Engineer: The target is Cx9C motif-containing protein 4, mitochondrial, from Agaricomycetes.

Target sequence: MASKNSEPPCQTEACSLQSCLNKNTYSPERCDEHLKNLYLCCQKMYDDDSDGRTESTACPMPDVVKRWIKDHST

Starting antibody Fv, numbered sequentially along each chain: VH: QVQLVQSGAEVKKPGSSVKVSCKASGGFFGIFPFSWVRQAPGQGLEWMGGILGALDRINYAQKFQGRVTITADESTSTAYMELSSLRSEDTAVYYCARGLELLTLSSLAVWGKGTTVTVSS VL: QSVLTQPPSVSAAPGQKVTISCSGSSSNIGSNYVSWYQQLPGTAPKLLIYDNDERLSGIPDRFSGSKSGTSATLGITGLQTGDEADYYCGTSDGSDDFYLVFGGGTKLTVL

This is the structural model for those sequences.
């Protein structure tokens, strides 16, 4: 039985980042907080995933997200 | 996991053009970089160029500059690569691939299955 | 005509170790992260190693990467017949974060 798909995890944060970048083509640094919010959402999704089965097309792979946050958490 | 679905095989005559599509099922096309990579029979991988749609950034390898055009349609999450003035040496498999990281290109993490383009008279 | 030089082929017996080199320059390997790709016969390339030495999730730990100066190395231990493939290194140019180049590729034969 097919069920109605919910939106992918972190879709709101990804759409917000894309919208910000579209409006700030020449000044992408104005969207840095949106970028950080998406990475944080992706990390929470992976951290909450006890079975290791959660994924989202809005998110980089788990190891990439972990490293990005480590590198940008100073 | 995003899947990259490419258009079907093409047979073309010398001097014509080909346009290959790559749809990113599951969305979020513009915040990831996408690249086109080709491989002639028995040969290695050649990066042709790429696009980062949210910032309207496009770059081409020098070898293909002037013959390749890479575009994107954000509403359908589809990238396109058009190669003009085809020659027999352009017979190859053409891959699209999505970058590993948001907004920057460091490596190619997700690959389409490739589109075979055959150029013969 | 690749700016990244790989040996055309390497071979070793099942269970043994092999290394595959990738030689570049200060502007590419020397200044940028190196990735390694496996291409099994008749398939698309698959990313194995990124950021010089990080294995993608699901890649066996008998695959390893390293970088020193302007050279990078892919190591494969405990060789299996299923490891027969072409292997490519890849990197960017440090002056352009939106450009990739691949090595010429190395055919691994497991004898």
């Amino acid at each position: 039985m097919a069920s109605k798909n919910s939106e992918p995890p972190c879709q709101t944060e990804a759409c917000s980042l894309q919208s910000c970048l579209n409006k700030n083509t020449y000044s992408p640094e104005r969207c840095d907080e949106h970028l950080k919010n998406l990475y944080l959402c992706c990390q929470k999704m992976y951290d909450d995933d006890s079975d290791g089965r959660t994924e989202s097309t809005a998110c980089p792979m788990p190891d990439v997200v972990k490293r990005w946050i480590k590198d940008h958490s100073t | 996991q995003v899947q990259l679905v490419q258009s079907g095989a093409e047979v073309k005559k010398p001097g014509s053009s080909v346009k290959v599509s790559c749809k990113a099922s599951g969305g979020f096309f513009g915040i990831f970089p996408f690249s086109w990579v080709r491989q002639a029979p028995g040969q290695g991988l050649e990066w042709m160029g790429g696009i980062l749609g949210a910032l309207d950034r496009i770059n081409y390898a020098q070898k293909f500059q002037g013959r390749v055009t890479i575009t994107a349609d954000e509403s359908t999450s589809t990238a396109y690569m058009e190669l003009s003035s085809l020659r027999s040496e352009d017979t190859a498999v053409y891959y699209c691939a999505r970058g590993l990281e948001l907004l920057t290109l460091s490596s190619l993490a997700v690959w389409g299955k490739g589109t075979t383009v055959t150029v013969s008279s | 005509q690749s700016v990244l030089t790989q040996p055309p082929s390497v071979s070793a017996a099942p269970g043994q170790k092999v290394t595959i080199s990738c030689s570049g320059s200060s502007s590419n390997i020397g200044s940028n992260y190196v990735s390694w790709y496996q291409q099994l016969p008749g398939t698309a390339p698959k990313l194995l190693i990124y950021d010089n030495d990080e294995r993608l999730s699901g890649i066996p730990d008998r695959f390893s990467g390293s970088k020193s100066g302007t050279s990078a190395t892919l190591g494969i231990t405990g060789l299996q017949t299923g490891d027969e493939a072409d292997y490519y290194c890849g990197t960017s140019d440090g002056s352009d974060d939106f450009y990739l180049v691949f090595g010429g590729g190395t055919k691994l034969t497991v004898l």

Analyst: All structures and binding outcomes here are computed predictions, not measurements.

Engineer: The first variant has histidine in place of VH Ile31, leucine in place of VH Phe32 and valine in place of VH Leu103. On the target, Ile31 meets Leu17 and Gln18, Phe32 meets Pro60, and Leu103 meets Leu21 and Leu35. Is it a stronger or weaker candidate?

Analyst: Weaker, the prediction suggests, with no reliable binding pose. Making one position more polar and shrinking two others may erode hydrophobic contact, but no single edit can be blamed.

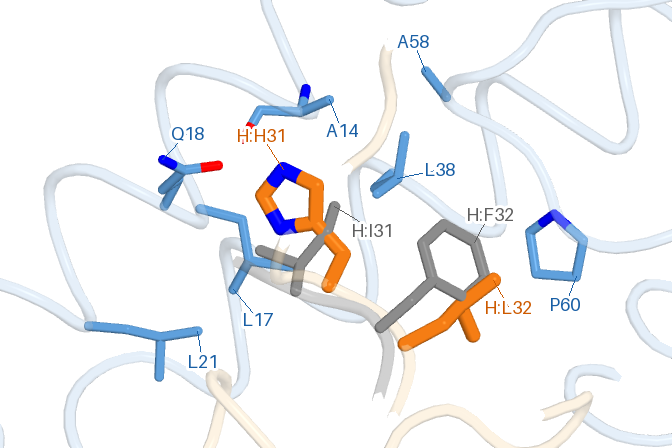
Histidine at VH 31 and leucine at VH 32, overlaid on the earlier pose near target Leu17, Gln18 and Pro60, with old side chains gray, new ones orange and target residues blue. Only one of the repeated predictions is pictured each time, with dashes for its possible hydrogen bonds; some don't hold up in repeat predictions, and the text doesn't count them.

Engineer: Take just methionine in place of VH Phe32, the CDR-H1 ring against the target's Pro60. How does it rank against the starting design?

Analyst: The starting design is predicted to bind more strongly, and the variant's placement is uncertain. Aromatic rings stack well on proline, and a flexible methionine probably cannot supply that flat surface.

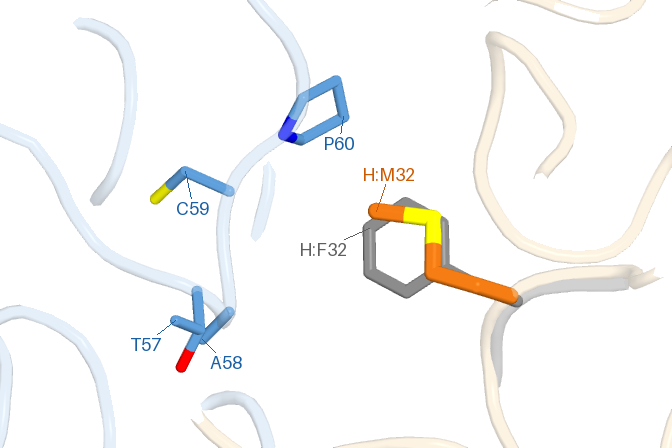
Methionine in place of VH Phe32, beside target Ala58 and Pro60.

Engineer: In CDR-H2, VH Leu55 rests against the target's Leu21 and Pro28. Would phenylalanine in its place outcompete the starting design?

Analyst: No, it is expected to lose, and no dependable pose emerges. Both side chains are hydrophobic, so the ring's size or shape may be the difficulty.

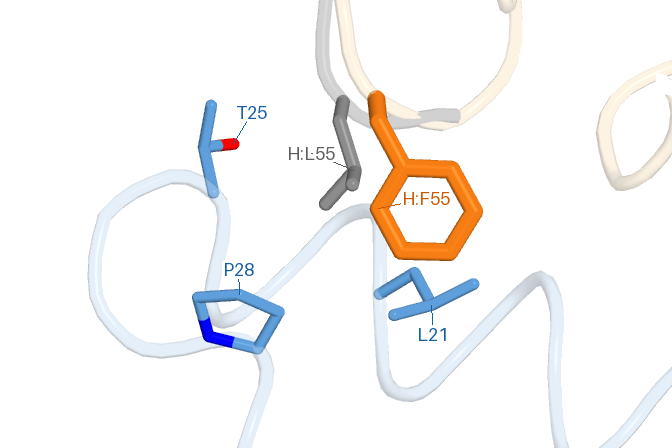
Phenylalanine in place of VH Leu55, overlaid on the earlier pose near target Leu21, Thr25 and Pro28.

Engineer: Next door, VH Ala54 touches the target's helical Leu21. Does tyrosine in its place make a stronger or weaker candidate?

Analyst: Weaker, by prediction, with no clear binding arrangement. Where a methyl group already reaches the helix, there may be little room for a large ring.

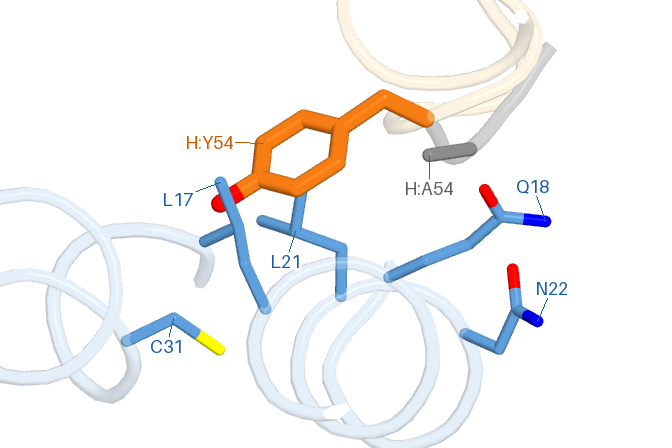
Tyrosine in place of VH Ala54, overlaid on the earlier pose near target Gln18, Leu21 and Asn22.

Engineer: Rank valine in place of VH Phe32, the partner of the target's Pro60, against the starting design.

Analyst: The starting design leads in predicted binding, and the variant has no trustworthy pose. Valine is probably too short to cover the proline. Together with methionine, it suggests that hydrophobicity alone is insufficient here.

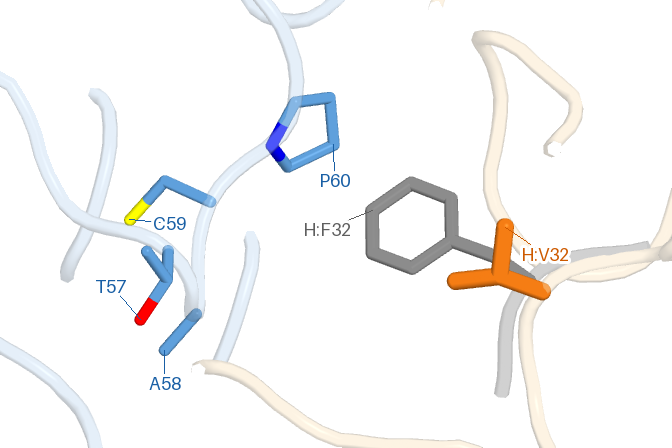
Valine in place of VH Phe32, beside target Ala58 and Pro60.

Engineer: Now combine tyrosine in place of VH Phe32, glutamine in place of VL Tyr50 and isoleucine in place of VL Asp51. On the target, Phe32 covers Pro60, Tyr50 grazes Asp63 and Val64, and Asp51 forms a salt bridge with Arg67. Would this outcompete the starting design?

Analyst: No, it is predicted to lose, and its position on the target is unresolved. Isoleucine cannot make that salt bridge, but the added hydroxyl at VH 32 or the lost ring at VL 50 could also matter.

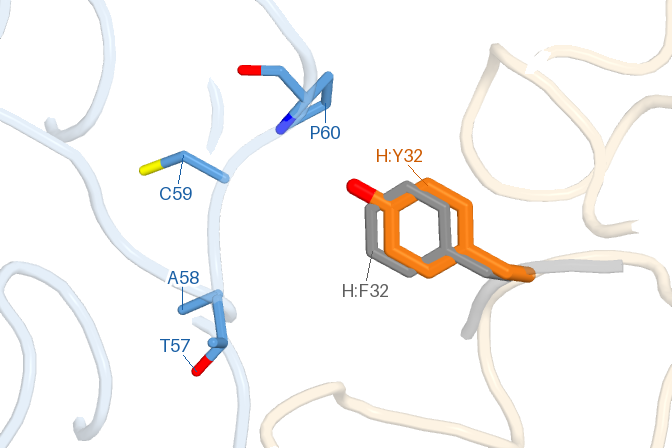
Tyrosine in place of VH Phe32, beside target Ala58 and Pro60.

Engineer: Another variant has serine in place of VH Gly27, tyrosine in place of VH Phe32 and glutamate in place of VL Tyr50. The originals respectively brush the target's Thr57, cover its Pro60, and skim its Asp63 and Val64. Stronger or weaker?

Analyst: Weaker in the prediction, again without a firm pose. Glutamate might repel the target's Asp63. Both variants with tyrosine at VH 32 carry other edits, so its own effect remains unknown.

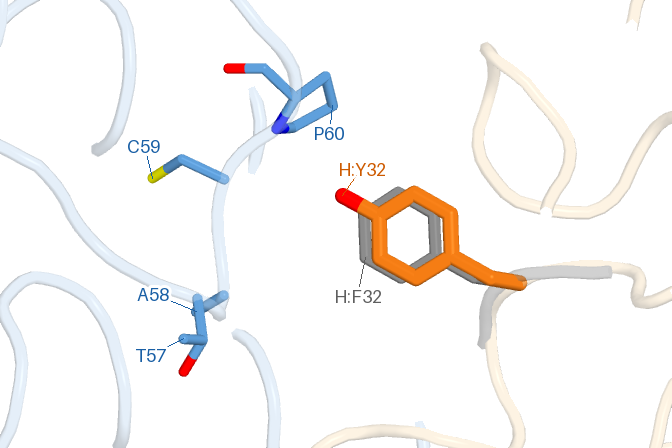
Tyrosine in place of VH Phe32, with target Thr57, Ala58, Cys59 and Pro60.

Engineer: VH Phe28 lies against the target's helical Gln11 and Ala14 and its loop residues Thr57 and Ala58. How does arginine in its place rank?

Analyst: The starting design is expected to bind more strongly, and the variant cannot be placed with confidence. None of those partners is acidic, so arginine would probably bury a charge without compensation.

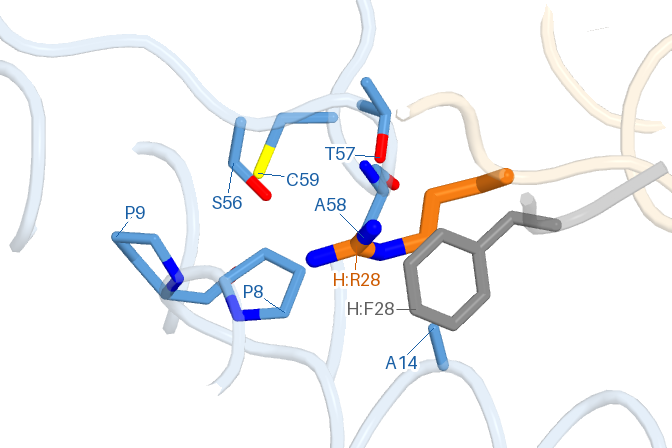
Arginine in place of VH Phe28, overlaid on the earlier pose near target Ala14, Thr57 and Ala58.

Engineer: In CDR-L2, VL Leu56 contacts the target's Met61. Would proline in its place outcompete the starting design?

Analyst: No, the modelled variant loses and has no convincing pose. Proline reaches less far and constrains the backbone, and either could disturb the fit against the methionine.

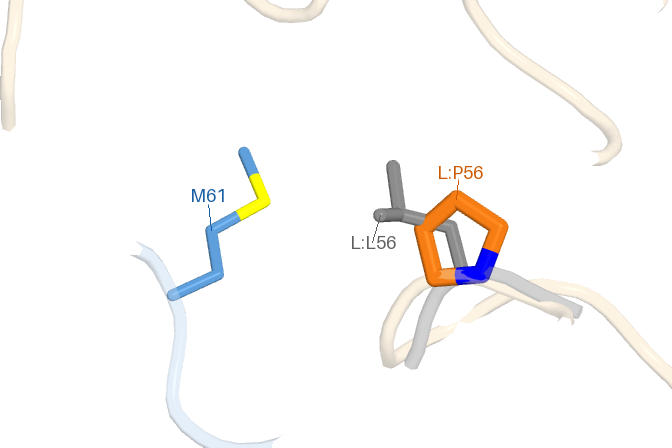
Proline in place of VL Leu56, overlaid on the earlier pose near target Met61.

Engineer: Consider tyrosine in place of VH Ala54, methionine in place of VH Arg98 and arginine in place of VL Tyr50. On the target, Ala54 touches Leu21, Arg98 hydrogen-bonds to the Thr57 backbone, and Tyr50 lightly touches Asp63 and Val64. Stronger or weaker?

Analyst: Predicted to be weaker, with the pose in doubt. Tyrosine at VH 54 is already unfavorable alone, and methionine cannot supply arginine's hydrogen bond. The separate contributions are unclear.

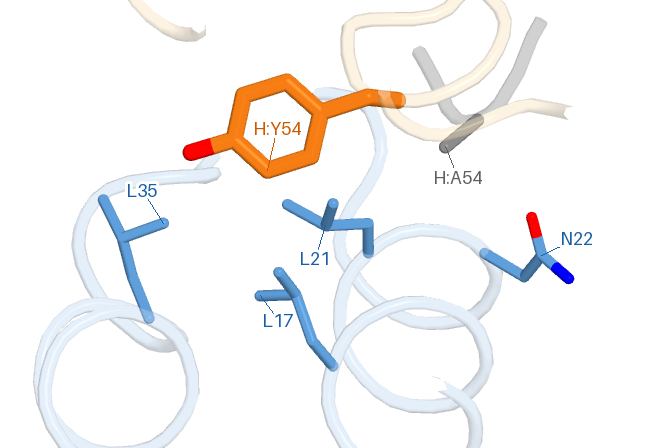
Tyrosine in place of VH Ala54, overlaid on the earlier pose near target Leu17, Leu21 and Asn22.

Engineer: Rank tyrosine in place of VH Phe28, which sits among the target's Gln11, Ala14, Thr57 and Ala58.

Analyst: Computed binding favors the starting design, and the variant finds no secure pose. Only a hydroxyl is added. Taken with arginine, that suggests a snug site with little tolerance for extra length or polarity.

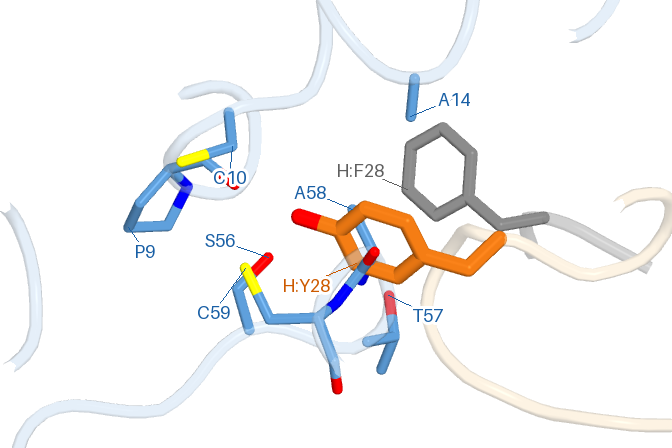
Tyrosine in place of VH Phe28, overlaid on the earlier pose near target Ala14, Thr57 and Ala58.

Engineer: VL Glu54, in CDR-L2, forms a salt bridge with the target's Arg67. Would valine in its place outcompete the starting design?

Analyst: Yes, it is predicted to, and it becomes the best design so far. Val54 makes no consistent target contact here, so the contacts do not explain the gain. With VL Asp51 also pairing with that arginine, the second negative charge may be dispensable.

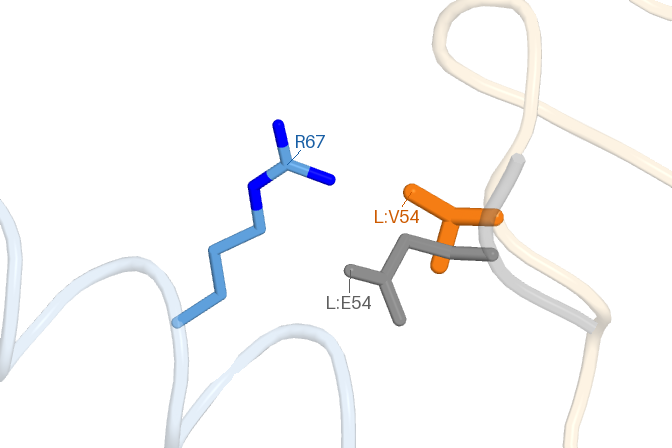
Valine in place of VL Glu54, with target Arg67.

Engineer: Keeping that valine, add leucine in place of VH Gly27, which only brushes the target's Thr57. Stronger or weaker?

Analyst: Much stronger, by prediction, making this the best design so far. Leu27 only lightly touches the target's Gln11 and Thr57, and the backbone hydrogen bond from VH Gly26 to Thr57 disappears. That hardly explains so large a gain. Replacing a flexible glycine may steady CDR-H1.

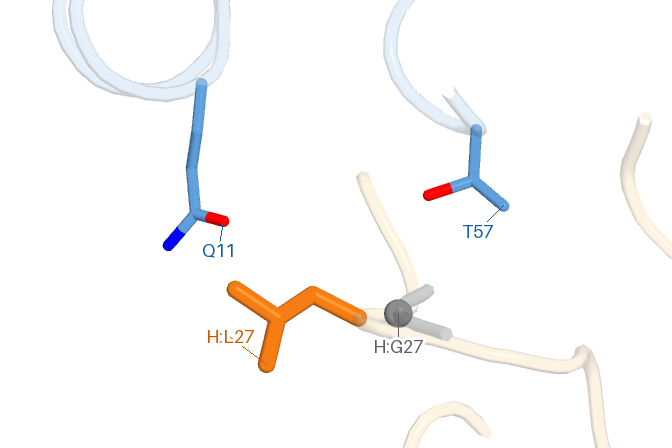
Leucine in place of VH Gly27, near target Gln11 and Thr57.

Engineer: With both edits kept, rank phenylalanine in place of VH Ile31, which lies against the target's Leu17 and Gln18.

Analyst: The best design so far is predicted to bind far more strongly, and the variant has no reliable pose. The larger ring may be hard to accommodate with the surrounding loops as they are.

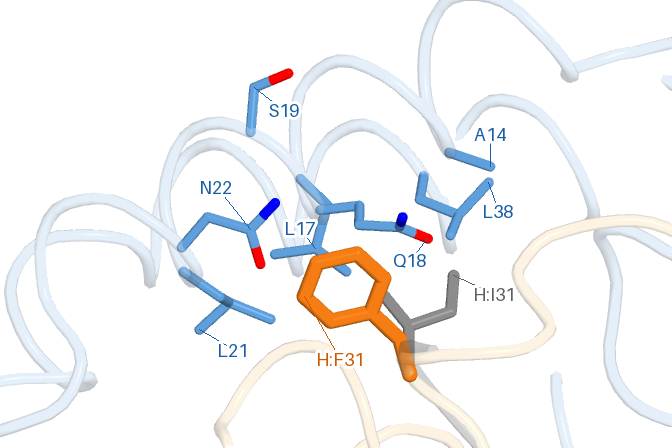
Phenylalanine in place of VH Ile31, overlaid on the earlier pose near target Leu17, Gln18 and Leu21.

Engineer: Suppose phenylalanine in place of VH Ile31 comes with two CDR-H3 edits, alanine in place of VH Leu100 and aspartate in place of VH Glu101. On the target, Ile31 meets Leu17 and Gln18, Leu100 presses on Val64, and Glu101 grazes Tyr39 and Val64. Would this outcompete the best design so far?

Analyst: Yes, it is expected to, and all three edits are kept. Phe31 now nestles against the target's Ala14, Leu17, Gln18, Leu21 and Leu38. Ala100 only skims its Pro60 and Val64, while Asp101 retains the light contacts of the glutamate.

Elsewhere, the VH Leu27 backbone gains a hydrogen bond to the target's Thr57, and VH Asp56 gains contact with its Thr25 and a hydrogen bond to its Tyr26. VH Ala54 and Leu55 release the target's Leu21, and Leu55 also leaves its Thr25.

Since phenylalanine alone does so poorly, the smaller CDR-H3 side chains may let the interface shift to admit the ring. Whether one or both are needed is unknown.

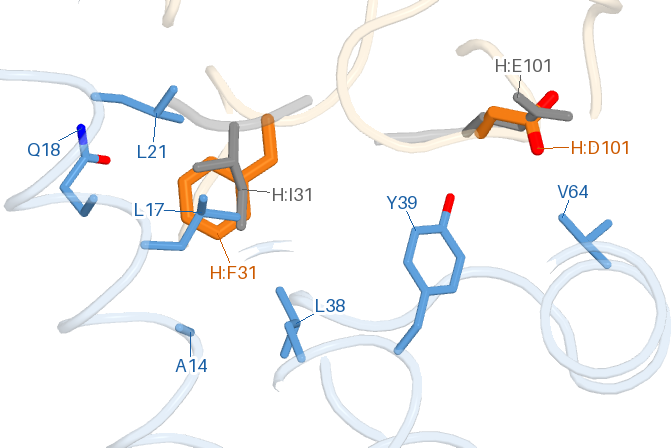
Phenylalanine in place of VH Ile31 and aspartate in place of VH Glu101, with target Leu17, Leu21, Leu38, Tyr39 and Val64.

Engineer: Which design is best overall?

Analyst: That one, with VH Leu27, Phe31, Ala100 and Asp101, and VL Val54. It has a confidently modelled interface and is predicted to bind far better than the starting design.

Final sequence: VH: QVQLVQSGAEVKKPGSSVKVSCKASGLFFGFFPFSWVRQAPGQGLEWMGGILGALDRINYAQKFQGRVTITADESTSTAYMELSSLRSEDTAVYYCARGADLLTLSSLAVWGKGTTVTVSS VL: QSVLTQPPSVSAAPGQKVTISCSGSSSNIGSNYVSWYQQLPGTAPKLLIYDNDVRLSGIPDRFSGSKSGTSATLGITGLQTGDEADYYCGTSDGSDDFYLVFGGGTKLTVL

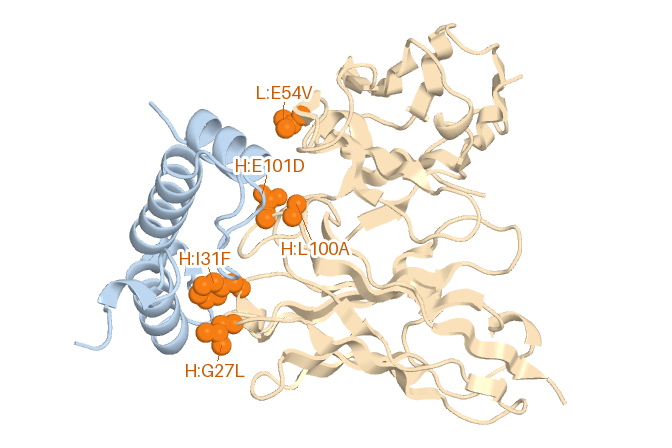
The final complex, with the target pale blue, the binder pale orange and side chains that differ from the start as orange spheres.

Engineer: What does this target want from a binder?

Analyst: The predictions favor well-fitted hydrophobic side chains. VH Phe28 sits between the target's Ala14 and Ala58, and VH Phe32 covers its Pro60. VH Leu55 meets its Pro28, while VH Leu102 and Leu103 together cover its Leu21, Leu35, Leu38 and Tyr39. Leucine is preferred over glycine at VH 27. Phenylalanine at VH 31 is favored only alongside the smaller CDR-H3 residues.

Polar contacts complete the modelled interface: backbone hydrogen bonds to the target's Glu55 and Thr57, VH Asp56 bonding to its Tyr26, and VL Asp51 and Asp53 pairing with its Arg67. VL 54 does better as valine, which lies against the target's Asp63 and Arg67 in the final complex.

The predictions argue against arginine or tyrosine at VH 28, methionine or valine at VH 32, tyrosine at VH 54, phenylalanine at VH 55 and proline at VL 56.